# Mutating a nanobody against an NTF2 family protein

The target is a nuclear transport factor 2 family protein from a Geodermatophilaceae bacterium.

Target sequence: MSTPLDLIVAWHDAVRDRDLEAVAGLVHSDVEVGGPKGSGHGVDLIREWVQTSGIGLEIESFLQRGLTFVVGQEATWPDPDAAGGRTQPVAVASVFVVQGARISKILRFDEAEAALEAAGFRSTPN

Starting nanobody, numbered sequentially along the chain: QVQLQESGGGLVQAGGSLRLSCAASGSISNFFLKGWYRQAPGKQRELVAVIFSGHIYYADSVKGRFTISRDNAKNTVYLQMDSLRPEDTAVYYCNANAGKKAITQYWGQGTQVTVSS

The predicted pose of the binder on its target:
Amino acid sequence: MSTPLDLIVAWHDAVRDRDLEAVAGLVHSDVEVGGPKGSGHGVDLIREWVQTSGIGLEIESFLQRGLTFVVGQEATWPDPDAAGGRTQPVAVASVFVVQGARISKILRFDEAEAALEAAGFRSTPN
Amino acid sequence: QVQLQESGGGLVQAGGSLRLSCAASGSISNFFLKGWYRQAPGKQRELVAVIFSGHIYYADSVKGRFTISRDNAKNTVYLQMDSLRPEDTAVYYCNANAGKKAITQYWGQGTQVTVSS
Repeated sequence: MSTPLDLIVAWHDAVRDRDLEAVAGLVHSDVEVGGPKGSGHGVDLIREWVQTSGIGLEIESFLQRGLTFVVGQEATWPDPDAAGGRTQPVAVASVFVVQGARISKILRFDEAEAALEAAGFRSTPN
Repeated sequence: QVQLQESGGGLVQAGGSLRLSCAASGSISNFFLKGWYRQAPGKQRELVAVIFSGHIYYADSVKGRFTISRDNAKNTVYLQMDSLRPEDTAVYYCNANAGKKAITQYWGQGTQVTVSS
């Protein structure tokens, strides 16, 4: 049926489309959500964040280890002063964890290195 | 569509070296070569060396022995494998993403690396 990656892609599509029912339906009721303002649990937190922030997320790349994903994304927000009504894209990253047929964790980071460390990837000297 | 072609595999004695290449071809936008995974018989495919968001990551088992590099002009990623061990024996796969809004993964057909003791 749906792969773990399919769930993560569908979640990004739901955010883009402002489909709050799908956003909520793709996650566990007690999903862990983290962001710049802190972390918490519950589907209501992710629904409210998506609704009130107006965030748009486009997947740019990802790494997978088991059921844990580090997803590189381009983020935009509403900006009434910008052409097209949205900010220029900003590179961000998130950790997603899938459990069963639903997303159990969504942690947001301003940069890929932080997301990679949170997911247990370690860089090596070049 | 994107096609990935690995080369450079073969049979080598322990302590030896090999250089793998993966050339990408095709006509698709938003293409990104991630790097290398490997799969030994009876094991799950594992990450070996990848480039992600401007950073390079190696599996612990290959750190200090393997070096990944990429030539964006040639759409080619390389894996220099030094100080090879019998436990490095596996089929090595090149991996890439492509597509806007939805991530499509592409894998090469794989190249066999066999390290004899």

All structures and binding outcomes here are computed predictions, not measurements.

## Around target Phe62 and Leu63

The binder's Val50 touches target Leu63, and its Ile103 touches target Ile59 and Phe62. Does V50M/I103Y help or hurt?

It hurts predicted binding. The mutant cannot be placed reliably on the target; the larger side chains may not fit.

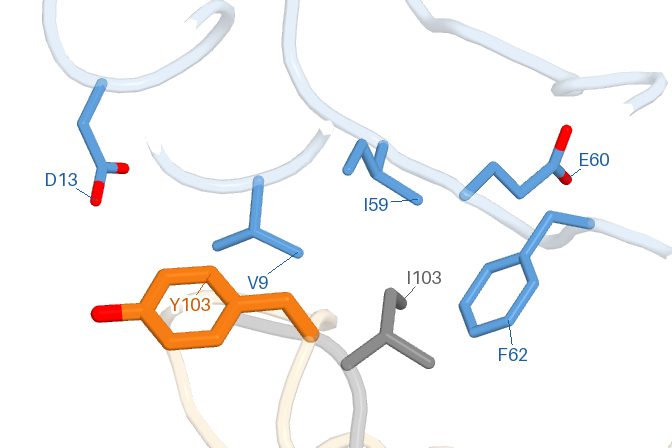
I103Y near target Ile59 and Phe62, with the old side chain gray, the new one orange and target residues blue. The close-ups each come from a single predicted structure, whose polar contacts are dashed; the text goes by what most predictions agree on, which may be fewer bonds.

Binder Val50 meets target Leu63, binder Phe52 lies against target Ser61, Phe62, Leu63, Val70 and Leu116, and binder Ala102 has no steady partner. Does V50N/F52I/A102V strengthen the hold?

No, predicted binding weakens, and no dependable arrangement emerges. A polar residue at 50 and a smaller one at 52 may suit this largely hydrophobic patch poorly.

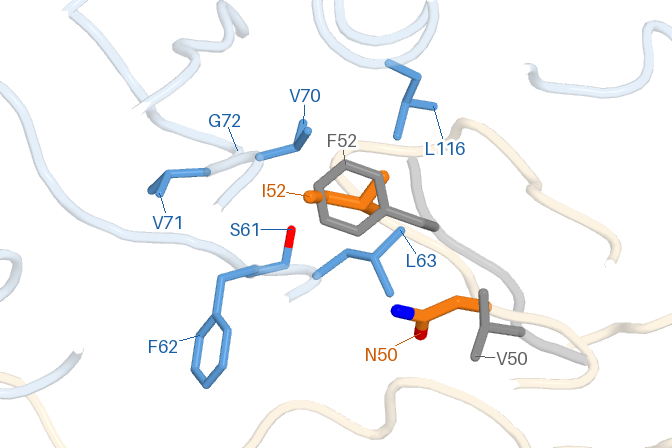
F52I and V50N near target Phe62, Leu63 and Val70.

Binder Val50 and Asn97 touch target Leu63 and Phe62 respectively, while binder Lys101 sits near the like-charged target Arg16. Does V50I/N97T/K101H favor or disfavor binding?

It is predicted to disfavor binding, with the binder's placement uncertain. Any relief of charge repulsion apparently fails to cover the cost of the combination.

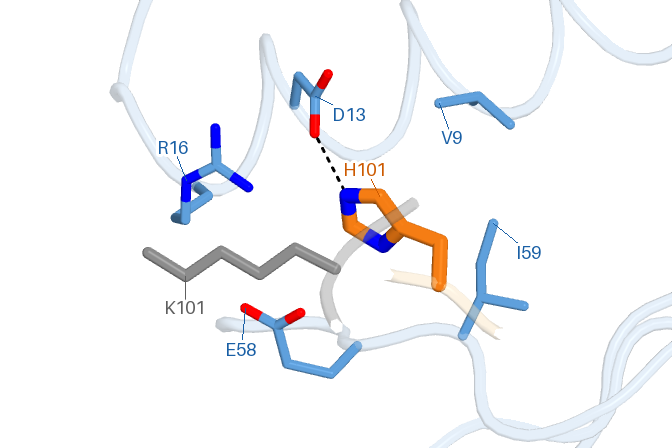
K101H near target Asp13, Arg16 and Glu58.

## The target's strand and C-terminal tail

Binder Lys34 hydrogen-bonds to the backbone of target Phe62, and binder Tyr57 rests on target Leu116, Phe121, Arg122 and Ser123. Where does K34M/Y57S stand relative to the reference, the best design so far?

Behind it in predicted binding, with no reliable geometry. Methionine cannot donate lysine's hydrogen bond and serine offers little surface, so either could be responsible.

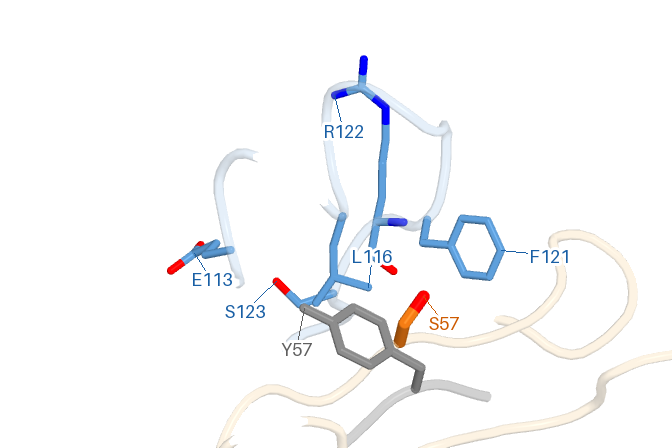
Y57S near target Leu116, Phe121 and Arg122.

Binder Lys34 bonds to target Phe62, while binder Ile56 only grazes target Ser123, Thr124 and Asn126. Does K34M/I56K help or harm binding?

It harms predicted binding, and the complex is again poorly defined. The shared K34M is a suspect, although neither mutant isolates it.

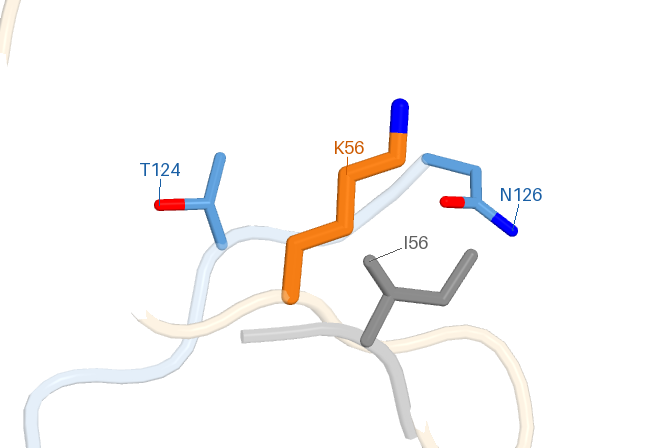
I56K near target Thr124 and Asn126.

Binder Tyr57 covers target Leu116 and the start of the tail, while binder Ala102 lacks a steady contact. Does Y57L/A102R help or hurt?

It helps predicted binding and becomes the reference. Leu57 touches target Leu63, Phe121 and Ser123, while Arg102 finds no steady partner. Binder Phe32 gains target Ser61, and binder Phe52 gains target Val71 and Gly72. A compact hydrophobic residue at 57 may let the binder settle closer, though Arg102 could contribute indirectly.

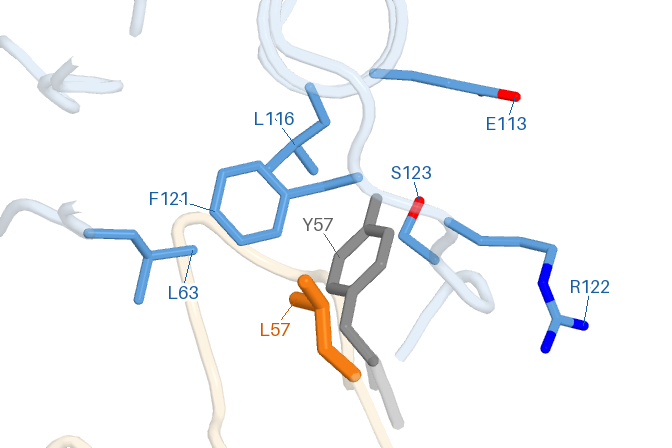
Y57L near target Leu63, Phe121 and Ser123.

## CDR2 and its neighbors

Binder Phe32 touches target Ser61, binder Gln105 touches target Phe62, and binder Phe52 fills the patch around target Leu63 and Val70. Does F32Y/F52L/Q105F strengthen the hold?

No, predicted binding is far weaker, and the binder has no settled position. Losing the ring at 52 is a plausible cause, but the other mutations may share the blame.

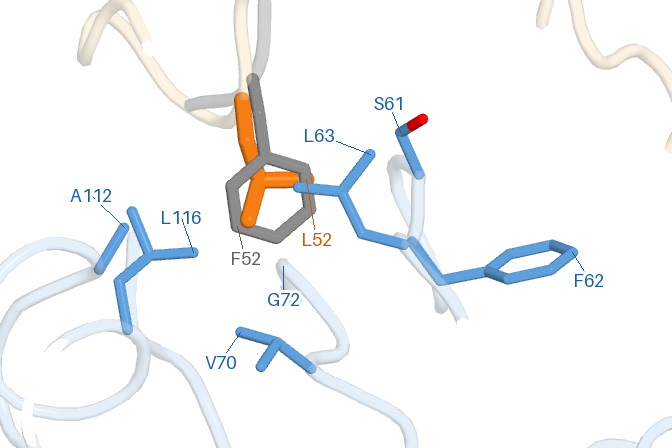
F52L near target Leu63, Val70 and Leu116.

Binder Phe52 occupies that same patch, and binder Gly54 makes a backbone-to-backbone hydrogen bond with target Asn126. Does F52Q/G54T favor or disfavor binding?

It strongly disfavors predicted binding, leaving no trustworthy contacts to inspect. Polar glutamine is probably a poor substitute for a ring among hydrophobic residues.

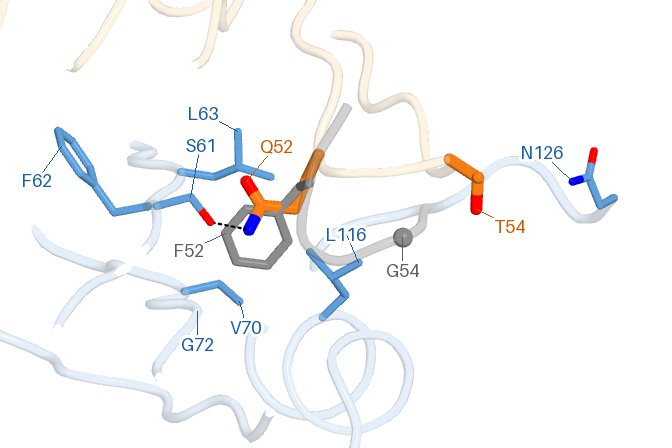
F52Q and G54T with target Leu63, Val70 and Asn126.

Binder Gly54 and Ile56 pair with the backbones of target Asn126 and Thr124 respectively, and binder Lys100 touches target Glu58. Where does G54N/I56L/K100R stand?

Ahead in predicted binding, so it becomes the reference. Both backbone bonds persist, and Arg100's backbone bonds to target Arg16. Binder Phe52 trades target Ser61 for Ala112. The gain may reflect several small adjustments, with no single mutation isolated.

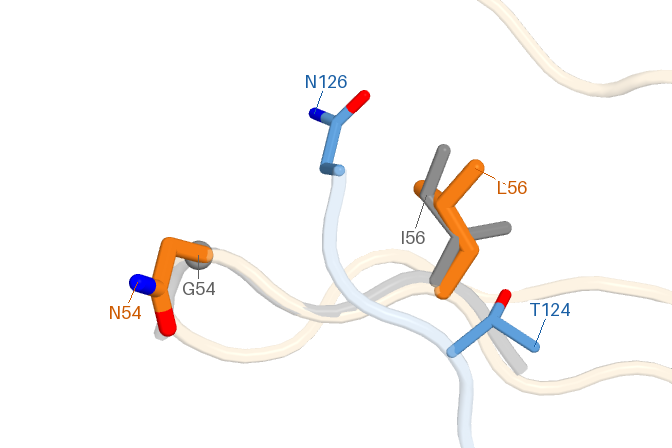
I56L and G54N beside target Thr124 and Asn126.

## CDR3 along the target's strand

Binder Lys34 touches and hydrogen-bonds to target Phe62, while binder Gly99 has no steady partner. Does K34L/G99R help or harm binding?

Neither, really: predicted binding is about level, and the reference stays. Leu34 only brushes target Phe62, but Arg99 forms a salt bridge with target Glu60. Binder Tyr37 and Leu47 gain target Gln64 and Phe121 respectively, while binder Phe32 loses its strand contacts. Gains and losses may cancel.

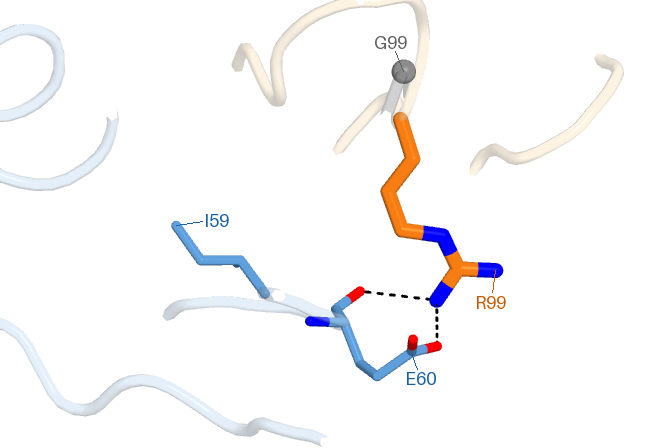
G99R near target Ile59 and Glu60.

Binder Asn97 hydrogen-bonds to target Ser61 and the Glu60 backbone and touches Phe62, while binder Ile103 meets target Ile59. Does N97G/I103L help or hurt?

It hurts predicted binding badly. Gly97 makes no steady contact, Leu103 shifts to target Leu5 and Val9, and binder Lys34 and Arg100 lose their hydrogen bonds. Weaker polar anchoring along the strand is a likely reason.

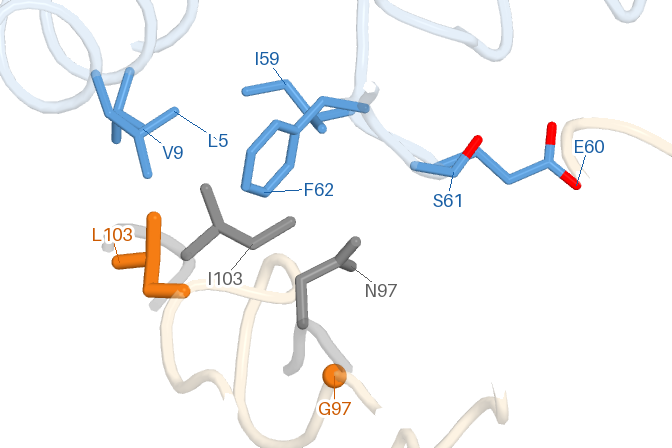
I103L and N97G near target Leu5, Val9, Glu60 and Ser61.

Binder Leu56 holds target Thr124 and Asn126, binder Asn97 bonds to the strand, and binder Arg100 bonds to target Arg16. Does L56R/N97D/R100K strengthen the hold?

No, predicted binding is much weaker. Arg56 adds a hydrogen bond to target Asn126, but Asp97 loses both strand bonds and Lys100 lacks the bond to target Arg16. Aspartate has no amide donor and brings negative charge near target Glu60, which may explain much of the drop.

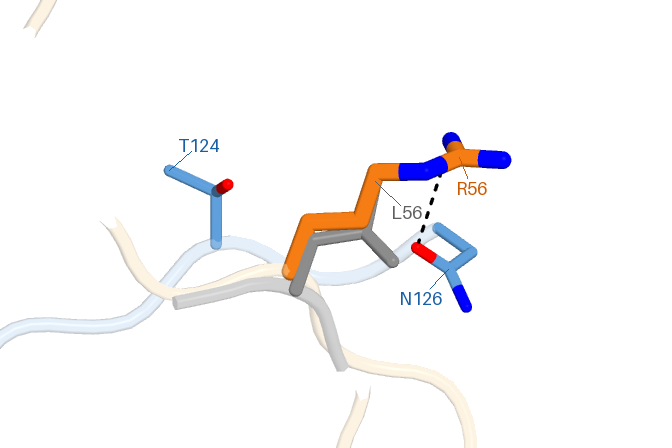
L56R beside target Thr124 and Asn126.

## The CDR2 turn and the tail

Binder Ser53 grazes target Glu60 and Ala112, and binder Leu56 holds target Thr124 and Asn126. Does S53T/L56I favor or disfavor binding?

It disfavors predicted binding. Thr53 meets target Gly72 and Ala112, Ile56 keeps the tail contacts, and binder Arg100 loses its bond to target Arg16. These changes do not clearly explain the decline.

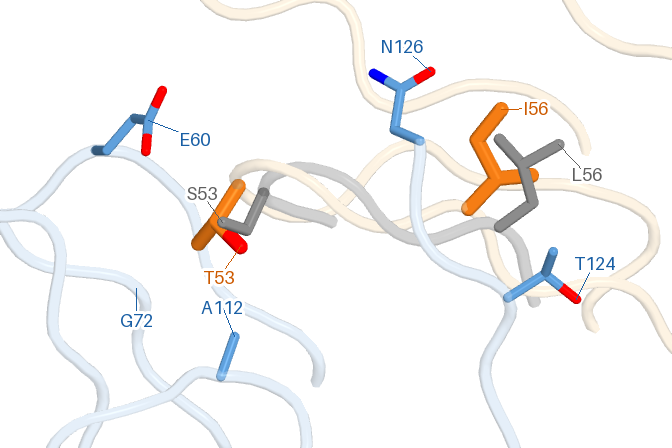
L56I and S53T with target Gly72, Ala112, Thr124 and Asn126.

Starting again from the binder's lightly engaged Ser53 and tail-bound Leu56, where does S53W/L56H stand?

Far behind the reference in predicted binding. Trp53 reaches target Gly72, Ala91, Val92, Ala93 and Ala112. His56 bonds to target Asn126 but loses the backbone pairing with Thr124, and binder Asn97 loses its bond to target Ser61. The bulky ring may gain surface by displacing the binder.

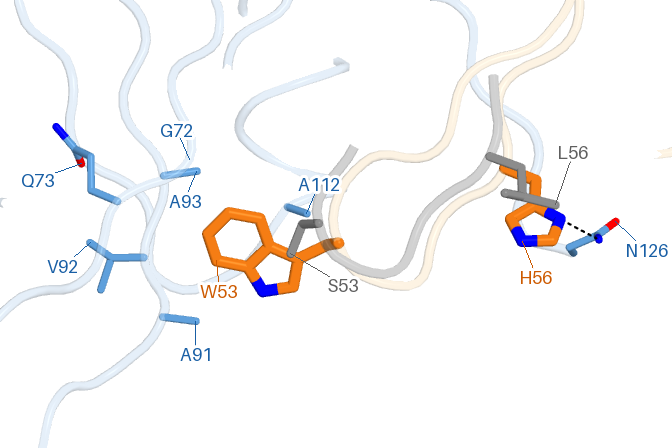
S53W and L56H with target Gly72, Val92, Ala112 and Asn126.

Binder Leu57 touches target Leu63, Leu116, Phe121 and Ser123, and binder Gln105 touches target Phe62. Does L57V/Q105E help or harm binding?

It helps predicted binding and becomes the reference. Val57 keeps only target Leu116 and Phe121, and Glu105 stays on target Phe62. Binder Asn97 now also rests against target Ser61, while binder Arg100 loses its bond to target Arg16. A closer fit along the strand is possible, but the contacts leave the cause open.

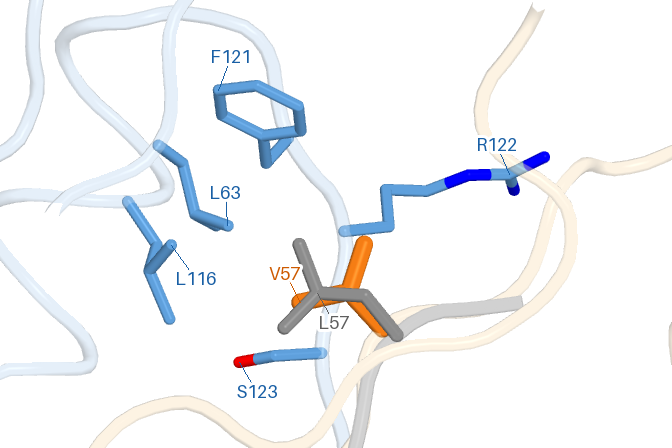
L57V near target Leu116 and Phe121.

Binder Asn54 pairs with the backbone of target Asn126, and binder Gly99 has no steady contact. Does N54G/G99R help or hurt?

It hurts predicted binding. Gly54 keeps the backbone bond, and Arg99 touches target Glu60, this time without a salt bridge. Binder Phe32, Phe52 and His55 lose target Ser61, Gly72 and Pro125 respectively, although binder Phe52 and Ile103 gain target Ser61. Glycine may loosen the turn.

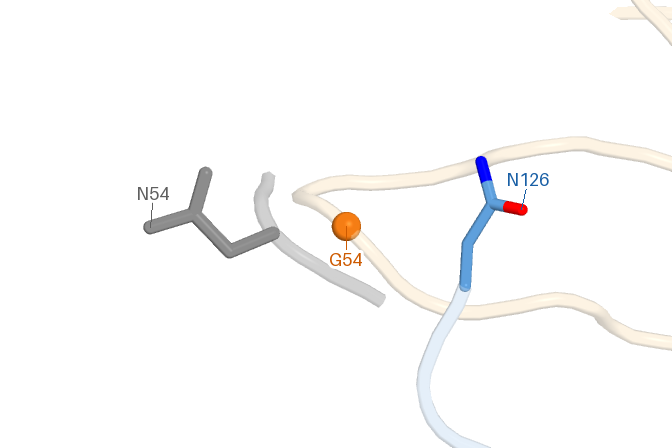
N54G beside target Asn126.

Binder Phe32 lies on target Glu60 and Ser61, while binder Asn54 and Leu56 pair with the tail. Does F32S/N54I/L56I strengthen the hold?

No, predicted binding is far weaker. Both backbone bonds survive, but Ser32 has no steady contact and binder His55 loses target Thr124 and Pro125. Lost packing probably outweighs a new salt bridge between binder Arg100 and target Glu74.

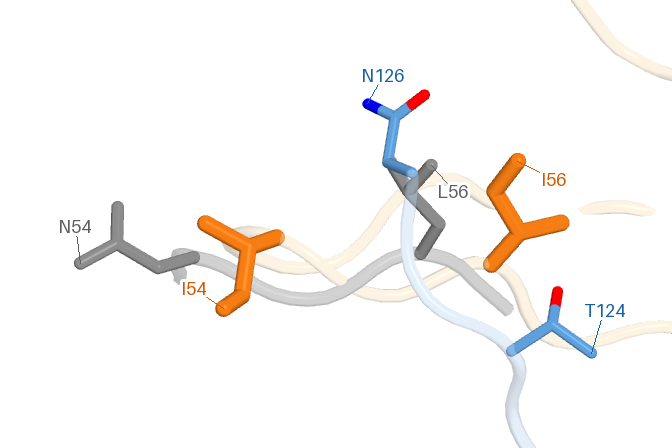
L56I and N54I beside target Thr124 and Asn126.

## The whole interface

The best design is the L57V/Q105E mutant, which carries G54N/I56L/Y57V/K100R/A102R/Q105E relative to the start. It is predicted to bind far better than the start, with a confidently modelled interface.

Its sequence: QVQLQESGGGLVQAGGSLRLSCAASGSISNFFLKGWYRQAPGKQRELVAVIFSNHLVYADSVKGRFTISRDNAKNTVYLQMDSLRPEDTAVYYCNANAGRKRITEYWGQGTQVTVSS

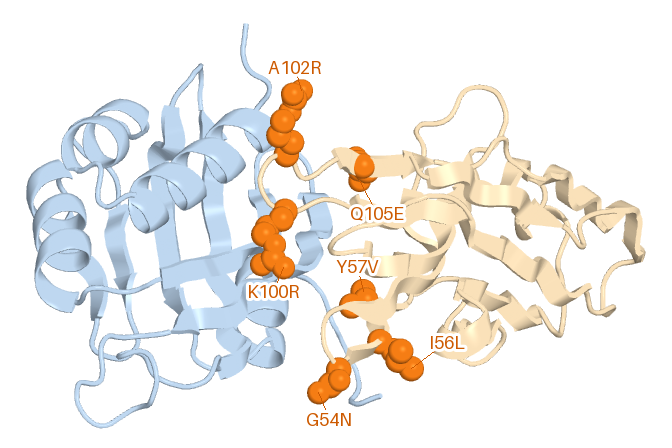
The final complex, with the target pale blue, the binder pale orange and side chains that differ from the start as orange spheres.

The predictions favor a hydrophobic center, with binder Phe52 against target Phe62, Leu63, Val70 and Leu116, flanked by compact valines at binder positions 50 and 57. Along the target's Glu60 to Phe62 strand, they favor the binder's aromatic Phe32 and hydrogen-bonding Asn97, supported by its Ile103 and Glu105. Binder Lys34 adds a hydrogen bond there, though leucine is tolerated alongside G99R.

The target's tail is held through backbone bonds from binder Asn54 and Leu56, packing from binder His55, and a salt bridge from binder Asp60 to target Arg122.

Because the mutations come in groups, advice on single positions remains an inference. The predictions disfavor replacing binder Phe52, removing the amide at 97, shrinking 32 to serine or enlarging 53. Extra contacts seem to count for little when they disturb this packing or the hydrogen bonds along the strand and tail.